# Fitting a nanobody to an archaeal Rad51-like protein

The target is an archaeal protein containing a DNA recombination and repair protein Rad51-like C-terminal domain. The sequence shown may be just one domain of it.

Target: MIRLALDKNPEQYSDENLSSIMKIIELNTLNSIMFSDPFLKTIFLNKLILKTNTPIFYLDFDLLYSGYVTSNIISLRNGVTLYRPTKDDWIKTLKTILLKLSENKSMLIMDSLNGLFNLHNEKKDAGRLINSYIMLLSCVAKMSNSCIVLSSITRKKNDEGWALSITGRHVIESNK

Starting nanobody: EVQLVESGGGLVQAGGSLRLSCVASGISISNHIMAWYRQPPGNERDWVATIYPKIKLYADSVKGRFTVSRDNAKNTLYLQMNSLEPEDTATYYCWDLEDQIWGQGTLVTVSS

Folding the sequences together gives this model.
């Protein structure tokens, strides 16, 4: 797993930096990107999508990207399938994604880890469940030479930061 | 009522074999996405293997040594572990993705 962090520094969102990050993403199965600002996250993810030529499966847990598409602020690129999972259909969505990732080289965008946890807010063992999903998705993505981009938001400091490992042996649970 | 119960763990010498069982009760696990995870002492839970109706997937560290399988008639998930190494020492857990439940675990200790 590769971990990246982007703050409000405009140079981090330059075309040169995006090209560098794209090369890293293409070489790694699971890529965790931390953002300090949810709107800059959405702008960055859209720019990443536009530089990508493979099919993209976008899991929009935060509903911000979807809102921009619905309001015509962002035009959805051909080859992007946008999902808005709910508590009731998350398992069905996950099964669909697992199948599609196994078939062809693709990119999976999970936006965001924070929203995925909110989807499980009533579950006692949410951290273990979410780690299990991410490890399974990573395993399937590796099989098809696909990659995963997992976004997250950090507000102040990393007292409850998220760390993930994709060695195939462990996933670090959240501090919650 | 609904539970997964692992068994078959124990002490084994390096190079040995064990077969773990996970018996489901109160639910049918036929055609479910099922997995084995393991938690080494003092560490986090790691993924080991997954079985989906037509797909078996393995962590790199266990490929060629472990085999996951399912017996629908016995409502049981298996993990055949061969060529065991001390690094395989862990509590092994059965997981049902669709029902979002874990078993209680079975301890495997591999001595050098």
């Amino acid at each position: 797993m590769i971990r990246l962090a982007l703050d409000k520094n405009p140079e981090q969102y330059s075309d040169e930096n995006l090209s560098s990050i794209m090369k890293i993403i293409e070489l790694n199965t699971l890529n965790s990107i931390m953002f300090s600002d949810p709107f800059l996250k959405t702008i960055f993810l859209n720019k990443l999508i536009l530089k990508t030529n493979t099919p993209i499966f976008y899991l929009d847990f935060d509903l911000l990207y979807s809102g921009y598409v619905t309001s015509n602020i962002i035009s959805l690129r051909n080859g992007v399938t946008l999902y808005r999972p709910t508590k009731d259909d998350w398992i069905k969505t996950l099964k669909t994604i697992l199948l599609k990732l196994s078939e062809n080289k693709s990119m999976l965008i999970m936006d965001s880890l924070n929203g995925l946890f909110n989807l499980h807010n009533e579950k006692k063992d949410a951290g273990r469940l979410i780690n299990s999903y991410i490890m399974l998705l990573s395993c399937v993505a590796k099989m098809s030479n696909s990659c995963i981009v997992l976004s997250s938001i950090t507000r102040k400091k990393n007292d409850e930061g998220w760390a993930l490992s994709i060695t195939g042996r462990h996933v670090i649970e959240s501090n919650k | 009522e609904v539970q997964l119960v692992e068994s078959g763990g124990g002490l084994v010498q390096a190079g040995g074999s064990l077969r773990l069982s996970c018996v489901a009760s109160g639910i049918s696990i036929s055609n479910h996405i099922m997995a084995w995870y393991r938690q080494p002492p003092g560490n986090e839970r790691d993924w080991v293997a997954t079985i989906y109706p037509k797909i078996k997937l393995y962590a790199d560290s266990v490929k060629g040594r472990f085999t996951v399988s399912r017996d629908n008639a016995k409502n049981t998930l298996y993990l055949q572990m061969n060529s065991l190494e001390p690094e395989d020492t862990a509590t092994y857990y059965c997981w049902d993705l669709e029902d979002q439940i874990w078993g209680q675990g079975t301890l495997v200790t591999v001595s050098s």

The site is mostly helical. One stretch of the target presents Ile91, Leu94, Leu98 and Leu99 around the positively charged Lys95. Another runs from Arg128 through Leu129, Ser132, Tyr133, Met135, Leu136 and Cys139 to Met143. The binder meets this largely hydrophobic surface with its CDR loops and framework residues such as Trp47. Numbering is sequential along each chain and follows no antibody scheme.

All structures and outcomes here are predictions, and real binding may differ. Each step makes a swap in the running best and is compared with it, and only a swap that ranks higher is carried forward.

## The CDR loops along the target's helices

Step 1 swaps Ile33 to Leu in CDR1, and the design ranks lower. The isoleucine only grazes the target's Lys95, Leu98 and Leu136, yet with leucine the binder cannot be placed reliably. Such light contacts do not explain the loss.

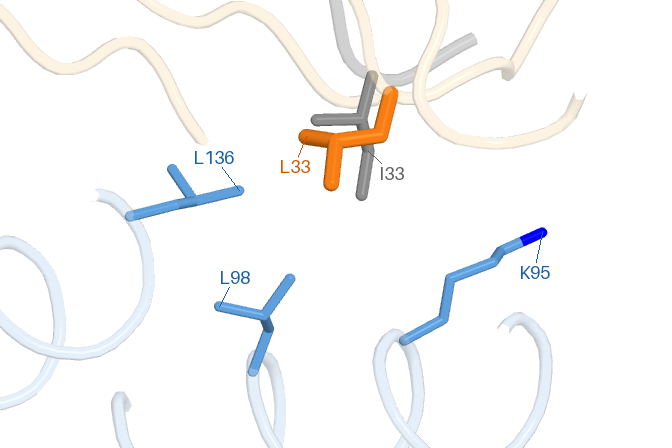
Ile33 to Leu, with the old side chain in gray, the new one in orange and the target's Lys95, Leu98 and Leu136 in blue. In every panel, a dashed line is a polar contact in that particular model; the text counts only contacts that most of the models share.

In step 2, Glu98 to Trp in CDR3 has a negative predicted effect. The glutamate lies against the target's Lys95 and forms a salt bridge with it. Tryptophan is bulky and uncharged, so losing that pairing is a likely cause, although the variant's pose is too uncertain to read.

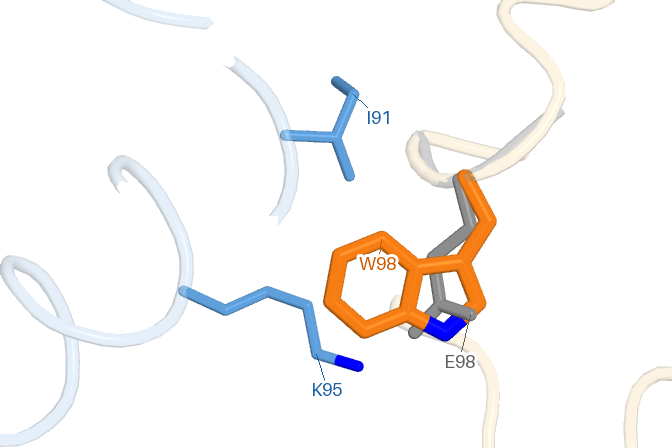
Glu98 to Trp, with the variant laid onto the earlier pose beside the target's Ile91 and Lys95.

Step 3 changes Leu57 to Val in CDR2, and the design ranks higher. Leucine reaches the target's Met143, whereas the shorter valine rests on Leu136 and Cys139, and the whole binder shifts. The target's Lys95 gains a backbone hydrogen bond with binder Asn31 and contact with binder Tyr52. In the framework, Tyr37 stops packing against the target's Ser132, and Arg45 leaves the target's Arg128.

The benefit may come from this new seating, which separates two positive charges and engages Lys95 more fully. Val57 joins the running best.

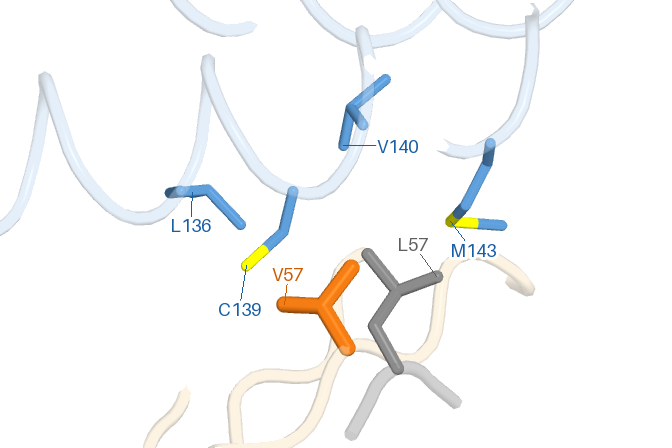
Leu57 to Val beside the target's Leu136, Cys139, Val140 and Met143.

Step 4, Tyr52 to Leu in CDR2, ranks lower. The tyrosine spreads across the target's Lys95, Leu98 and Leu99, while the leucine variant has no dependable pose. Hydrophobicity alone seems a poor substitute for a broad, flat ring.

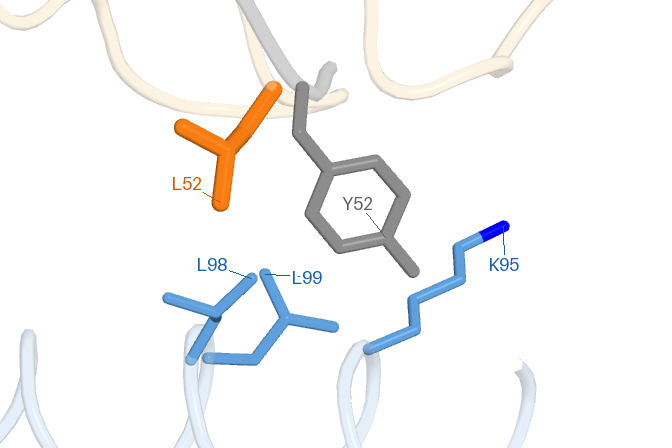
Tyr52 to Leu near the target's Lys95, Leu98 and Leu99.

Step 5 repeats Ile33 to Leu, now with Val57 present, and the predicted effect is negative. In the shifted pose, isoleucine sits against the target's Leu94, Lys95 and Leu136. Leucine again leaves the placement uncertain. The two side chains have the same size but branch at different carbons, which suggests that shape matters here.

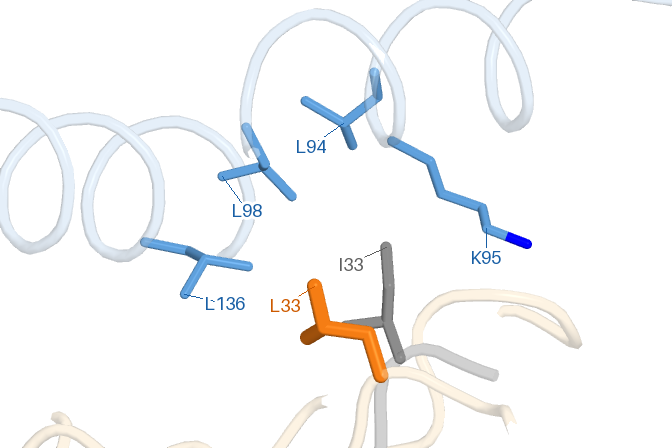
Ile33 to Leu among the target's Leu94, Lys95, Leu98 and Leu136.

## Charged and aromatic contacts in CDR3 and CDR2

With Gln100 to Asp in CDR3, step 6 ranks far higher. In the running best, glutamine simply rests against the target's Leu129. Aspartate keeps that contact and adds a salt bridge to the neighboring Arg128. The charge pair probably outweighs the packing lost between binder Val57 and target Leu136, and between binder Trp102 and target Arg128. The running best now carries Val57 and Asp100.

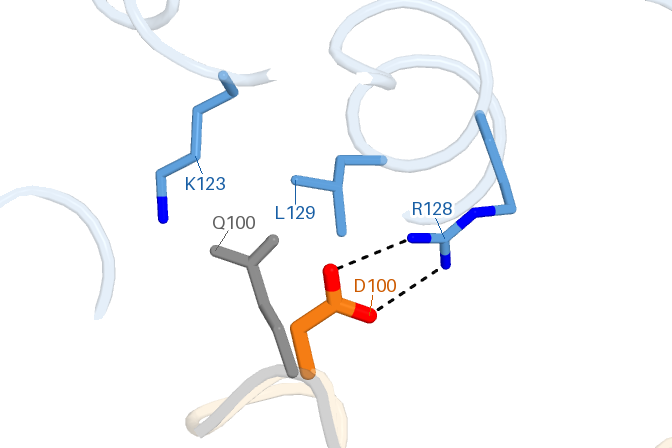
Gln100 to Asp with the target's Lys123, Arg128 and Leu129.

Step 7 swaps Tyr52 to Glu, with a negative predicted effect. Where the ring covers the target's Lys95, Leu98 and Leu99, glutamate only brushes the first two and forms no salt bridge. Binder Ile55 also moves from the target's Leu99 to Val140. A nearby lysine is apparently not enough to make an acid suit this leucine-rich patch.

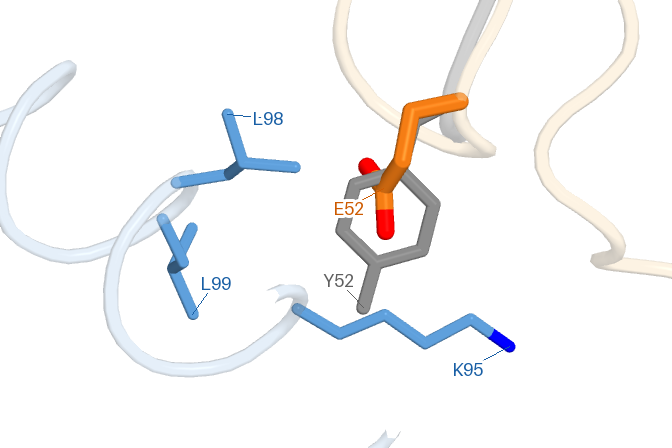
Tyr52 to Glu beside the target's Lys95, Leu98 and Leu99.

In step 8, Glu98 to Tyr ranks far lower. Glutamate touches the target's Ile91 and pairs with Lys95, whereas the tyrosine variant yields no trustworthy pose. Like tryptophan, tyrosine removes the charge and adds bulk, and either change could be responsible.

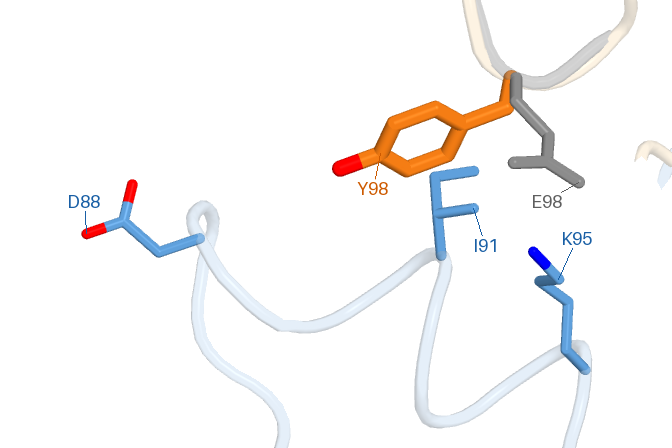
Glu98 to Tyr, with the variant laid onto the earlier pose near the target's Asp88, Ile91 and Lys95.

Step 9 takes Trp95 to Arg in CDR3, and the predicted effect is strongly negative. Tryptophan covers the target's Leu129 and Ser132, but arginine retains only Leu129. The binder shifts, bringing framework Tyr37 to the target's Arg128 and Ser132, and framework Glu44 into a salt bridge with that arginine.

Meanwhile, binder Ile33, Trp47 and Tyr52 lose the target's Lys95, Cys139 and Leu99, respectively. Trading a broad ring for a positive charge near the target's Arg128 plausibly unsettles the whole interface.

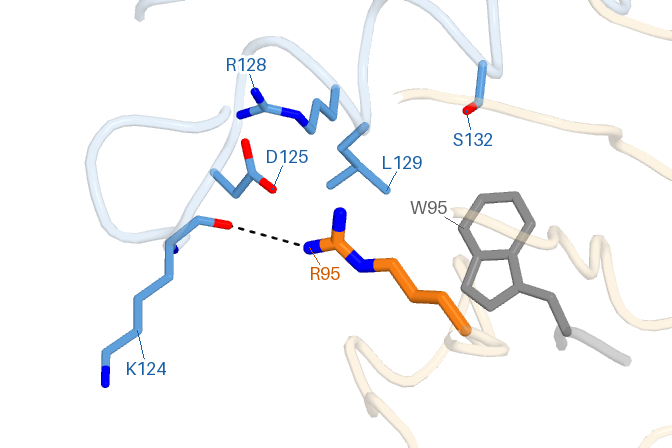
Trp95 to Arg with the target's Lys124, Asp125, Arg128, Leu129 and Ser132.

## The patch around the target's Leu98

Step 10, Ile55 to Trp in CDR2, ranks far lower. Isoleucine fits against the target's Leu98, Leu99 and Ser102. Tryptophan keeps only Leu98 of these and reaches Val140. Although binder Tyr37 gains a hydrogen bond to the target's Ser132, binder Ile33 and Tyr52 lose some packing and Asp100 loses its salt bridge. The large ring seems to disturb contacts well beyond its own.

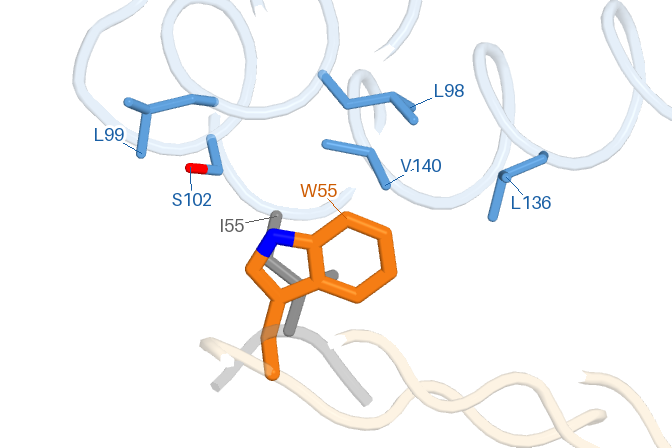
Ile55 to Trp among the target's Leu98, Leu99, Ser102, Leu136 and Val140.

Step 11 changes Tyr52 to Phe, and the ranking is essentially unchanged. The ring still covers the target's Leu98 and Leu99, though no longer Lys95. Binder Ile33 also loses the target's Leu94, and binder Ile55 its contact with Leu98. Taken with the leucine and glutamate swaps, this suggests that the ring matters more than the hydroxyl. The running best keeps tyrosine.

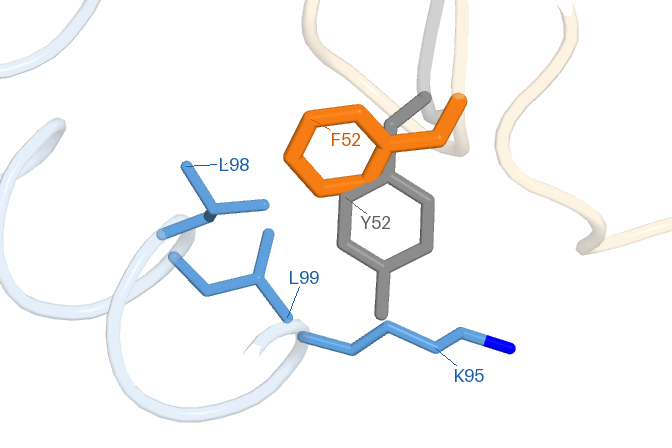
Tyr52 to Phe near the target's Lys95, Leu98 and Leu99.

For Ile33 to Phe in step 12, the predicted effect is strongly negative. Isoleucine now nestles against the target's Leu94, Lys95 and Leu98, and with phenylalanine no reliable complex emerges. There may be too little room for a rigid ring.

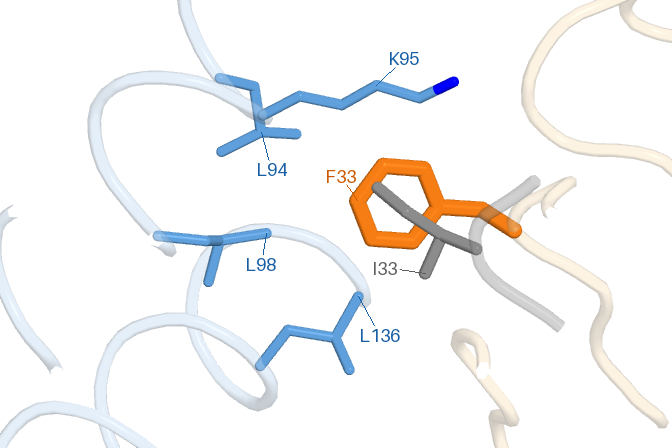
Ile33 to Phe beside the target's Leu94, Lys95, Leu98 and Leu136.

Step 13 swaps Ile33 to Trp and ranks far lower. The same isoleucine contacts give way to another uncertain pose. With leucine unfavorable and both aromatics strongly so, the position appears sensitive to branching as well as size.

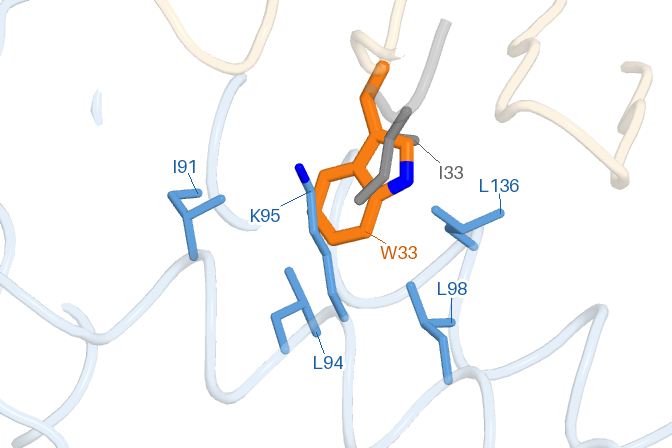
Ile33 to Trp with the target's Ile91, Leu94, Lys95, Leu98 and Leu136.

## The two ends of the site

In step 14, Asp100 to Leu has a large negative predicted effect. Leucine touches the target's Lys123 and Leu129 but cannot replace the salt bridge to Arg128. The pose shifts much as in step 9: framework Tyr37 engages the target's Arg128 and Ser132, while binder Ile33, Trp47 and Tyr52 lose packing. Aspartate far outranks both glutamine and the similarly sized leucine, which points to its charge as the useful feature.

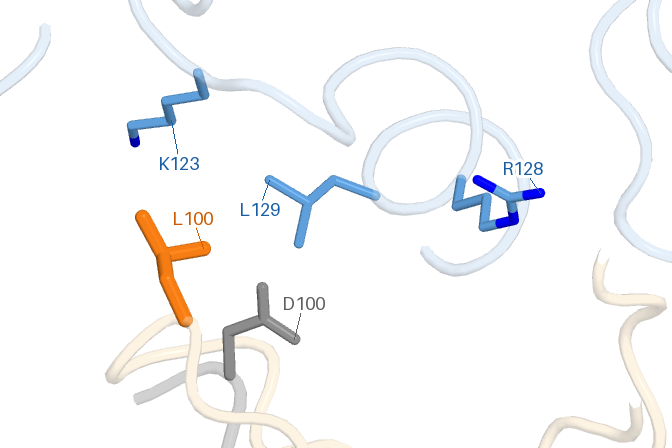
Asp100 to Leu near the target's Lys123, Arg128 and Leu129.

Step 15 takes Ile55 to Tyr, and the design ranks lower. The side chain leaves the target's Leu98, Leu99 and Ser102 for Val140 and Met143. The binder shifts, with the same gains and losses elsewhere as in step 14. Both aromatics tried here reach toward the target's Val140, so the original niche probably suits a more compact side chain.

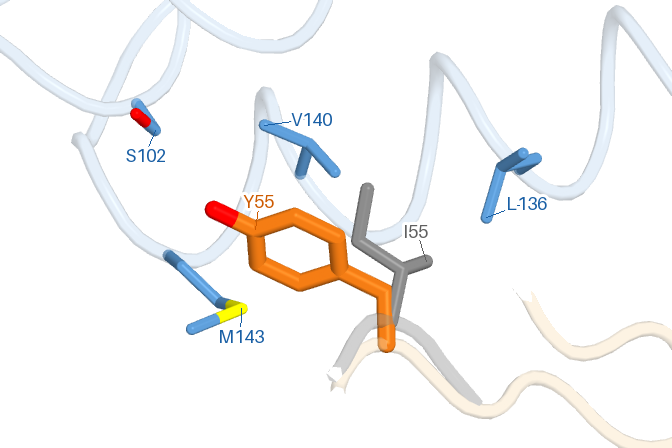
Ile55 to Tyr, with the old binder laid onto the new pose beside the target's Ser102, Leu136, Val140 and Met143.

## CDR3 at the target's Tyr133, and the CDR1 backbone

The swap in step 16 is Leu97 to Asn in CDR3, and its predicted effect is negative. Leucine leans on the target's Tyr133, while asparagine instead forms a hydrogen bond to Ser132. A polar group must shed water to enter an interface, so the new bond may not repay the lost hydrophobic contact.

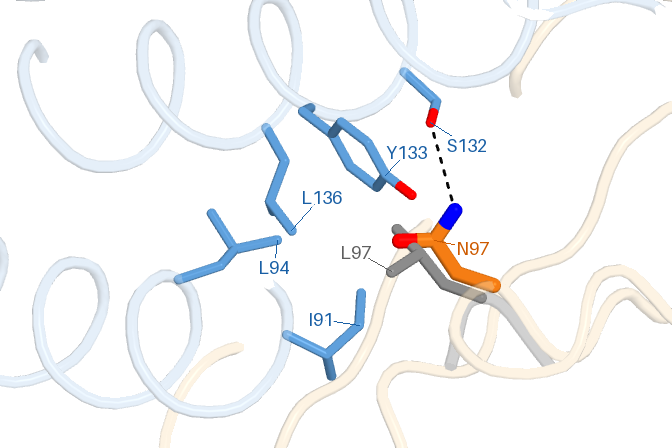
Leu97 to Asn among the target's Ile91, Leu94, Ser132, Tyr133 and Leu136.

Step 17, Leu97 to Ile, ranks far lower. Both side chains touch the target's Tyr133, so that contact does not explain the result. Elsewhere, binder Trp95 and Trp102 gain contact with the target's Arg128. Binder Tyr52 loses the target's Leu99, and binder Ile55 trades the target's Leu99 and Ser102 for Val140. Branching nearer the backbone may alter how CDR3 sits, at the expense of CDR2.

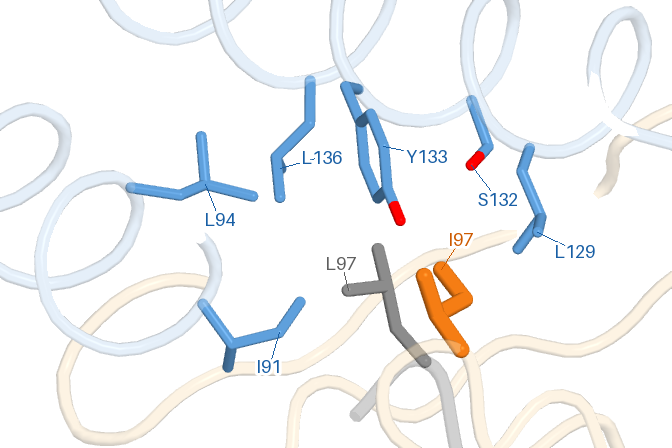
Leu97 to Ile with the target's Ile91, Leu94, Leu129, Ser132, Tyr133 and Leu136.

Step 18 changes Asn31 to Gln in CDR1, and the predicted effect is about neutral. Both residues make the backbone hydrogen bond to the target's Lys95, which probably explains why a longer side chain matters little. Asn31 stays.

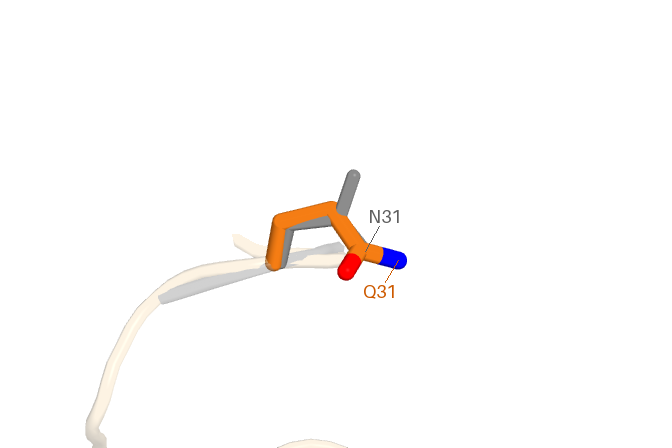
Asn31 to Gln, with no target residue close enough to be drawn.

## What this surface asks of a binder

The overall best design carries Leu57 to Val and Gln100 to Asp. It ranks far higher than the start, and its interface is predicted with confidence.

Final nanobody: EVQLVESGGGLVQAGGSLRLSCVASGISISNHIMAWYRQPPGNERDWVATIYPKIKVYADSVKGRFTVSRDNAKNTLYLQMNSLEPEDTATYYCWDLEDDIWGQGTLVTVSS

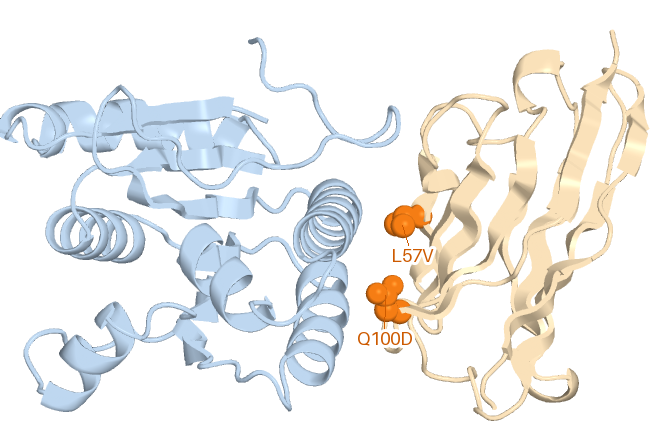
The final complex, with the target in pale blue, the binder in pale orange and the changed side chains, Val57 and Asp100, as orange spheres.

The predictions favor a closely fitted hydrophobic face supported by well-placed acids. Binder Glu98 pairs with the target's Lys95, and binder Asp100 with the target's Arg128. Around the target's Leu98, the binder does best with isoleucine at 33 and 55 and an aromatic ring, tyrosine or phenylalanine, at 52.

Along the target's stretch from Leu129 to Cys139, the favored binder residues are a broad tryptophan at 95, leucine at 97 and a small valine at 57. Binder Trp47 and Thr50 also pack there but are untested, while position 31 binds through its backbone and tolerates glutamine.

The predictions argue against replacing either acid with a hydrophobic or aromatic residue, putting rings at 33 or 55, or exchanging the packing side chains at 52, 95 and 97 for charged or strongly polar ones. They also warn against treating leucine and isoleucine as interchangeable, since exchanging them at either 33 or 97 lowers the ranking.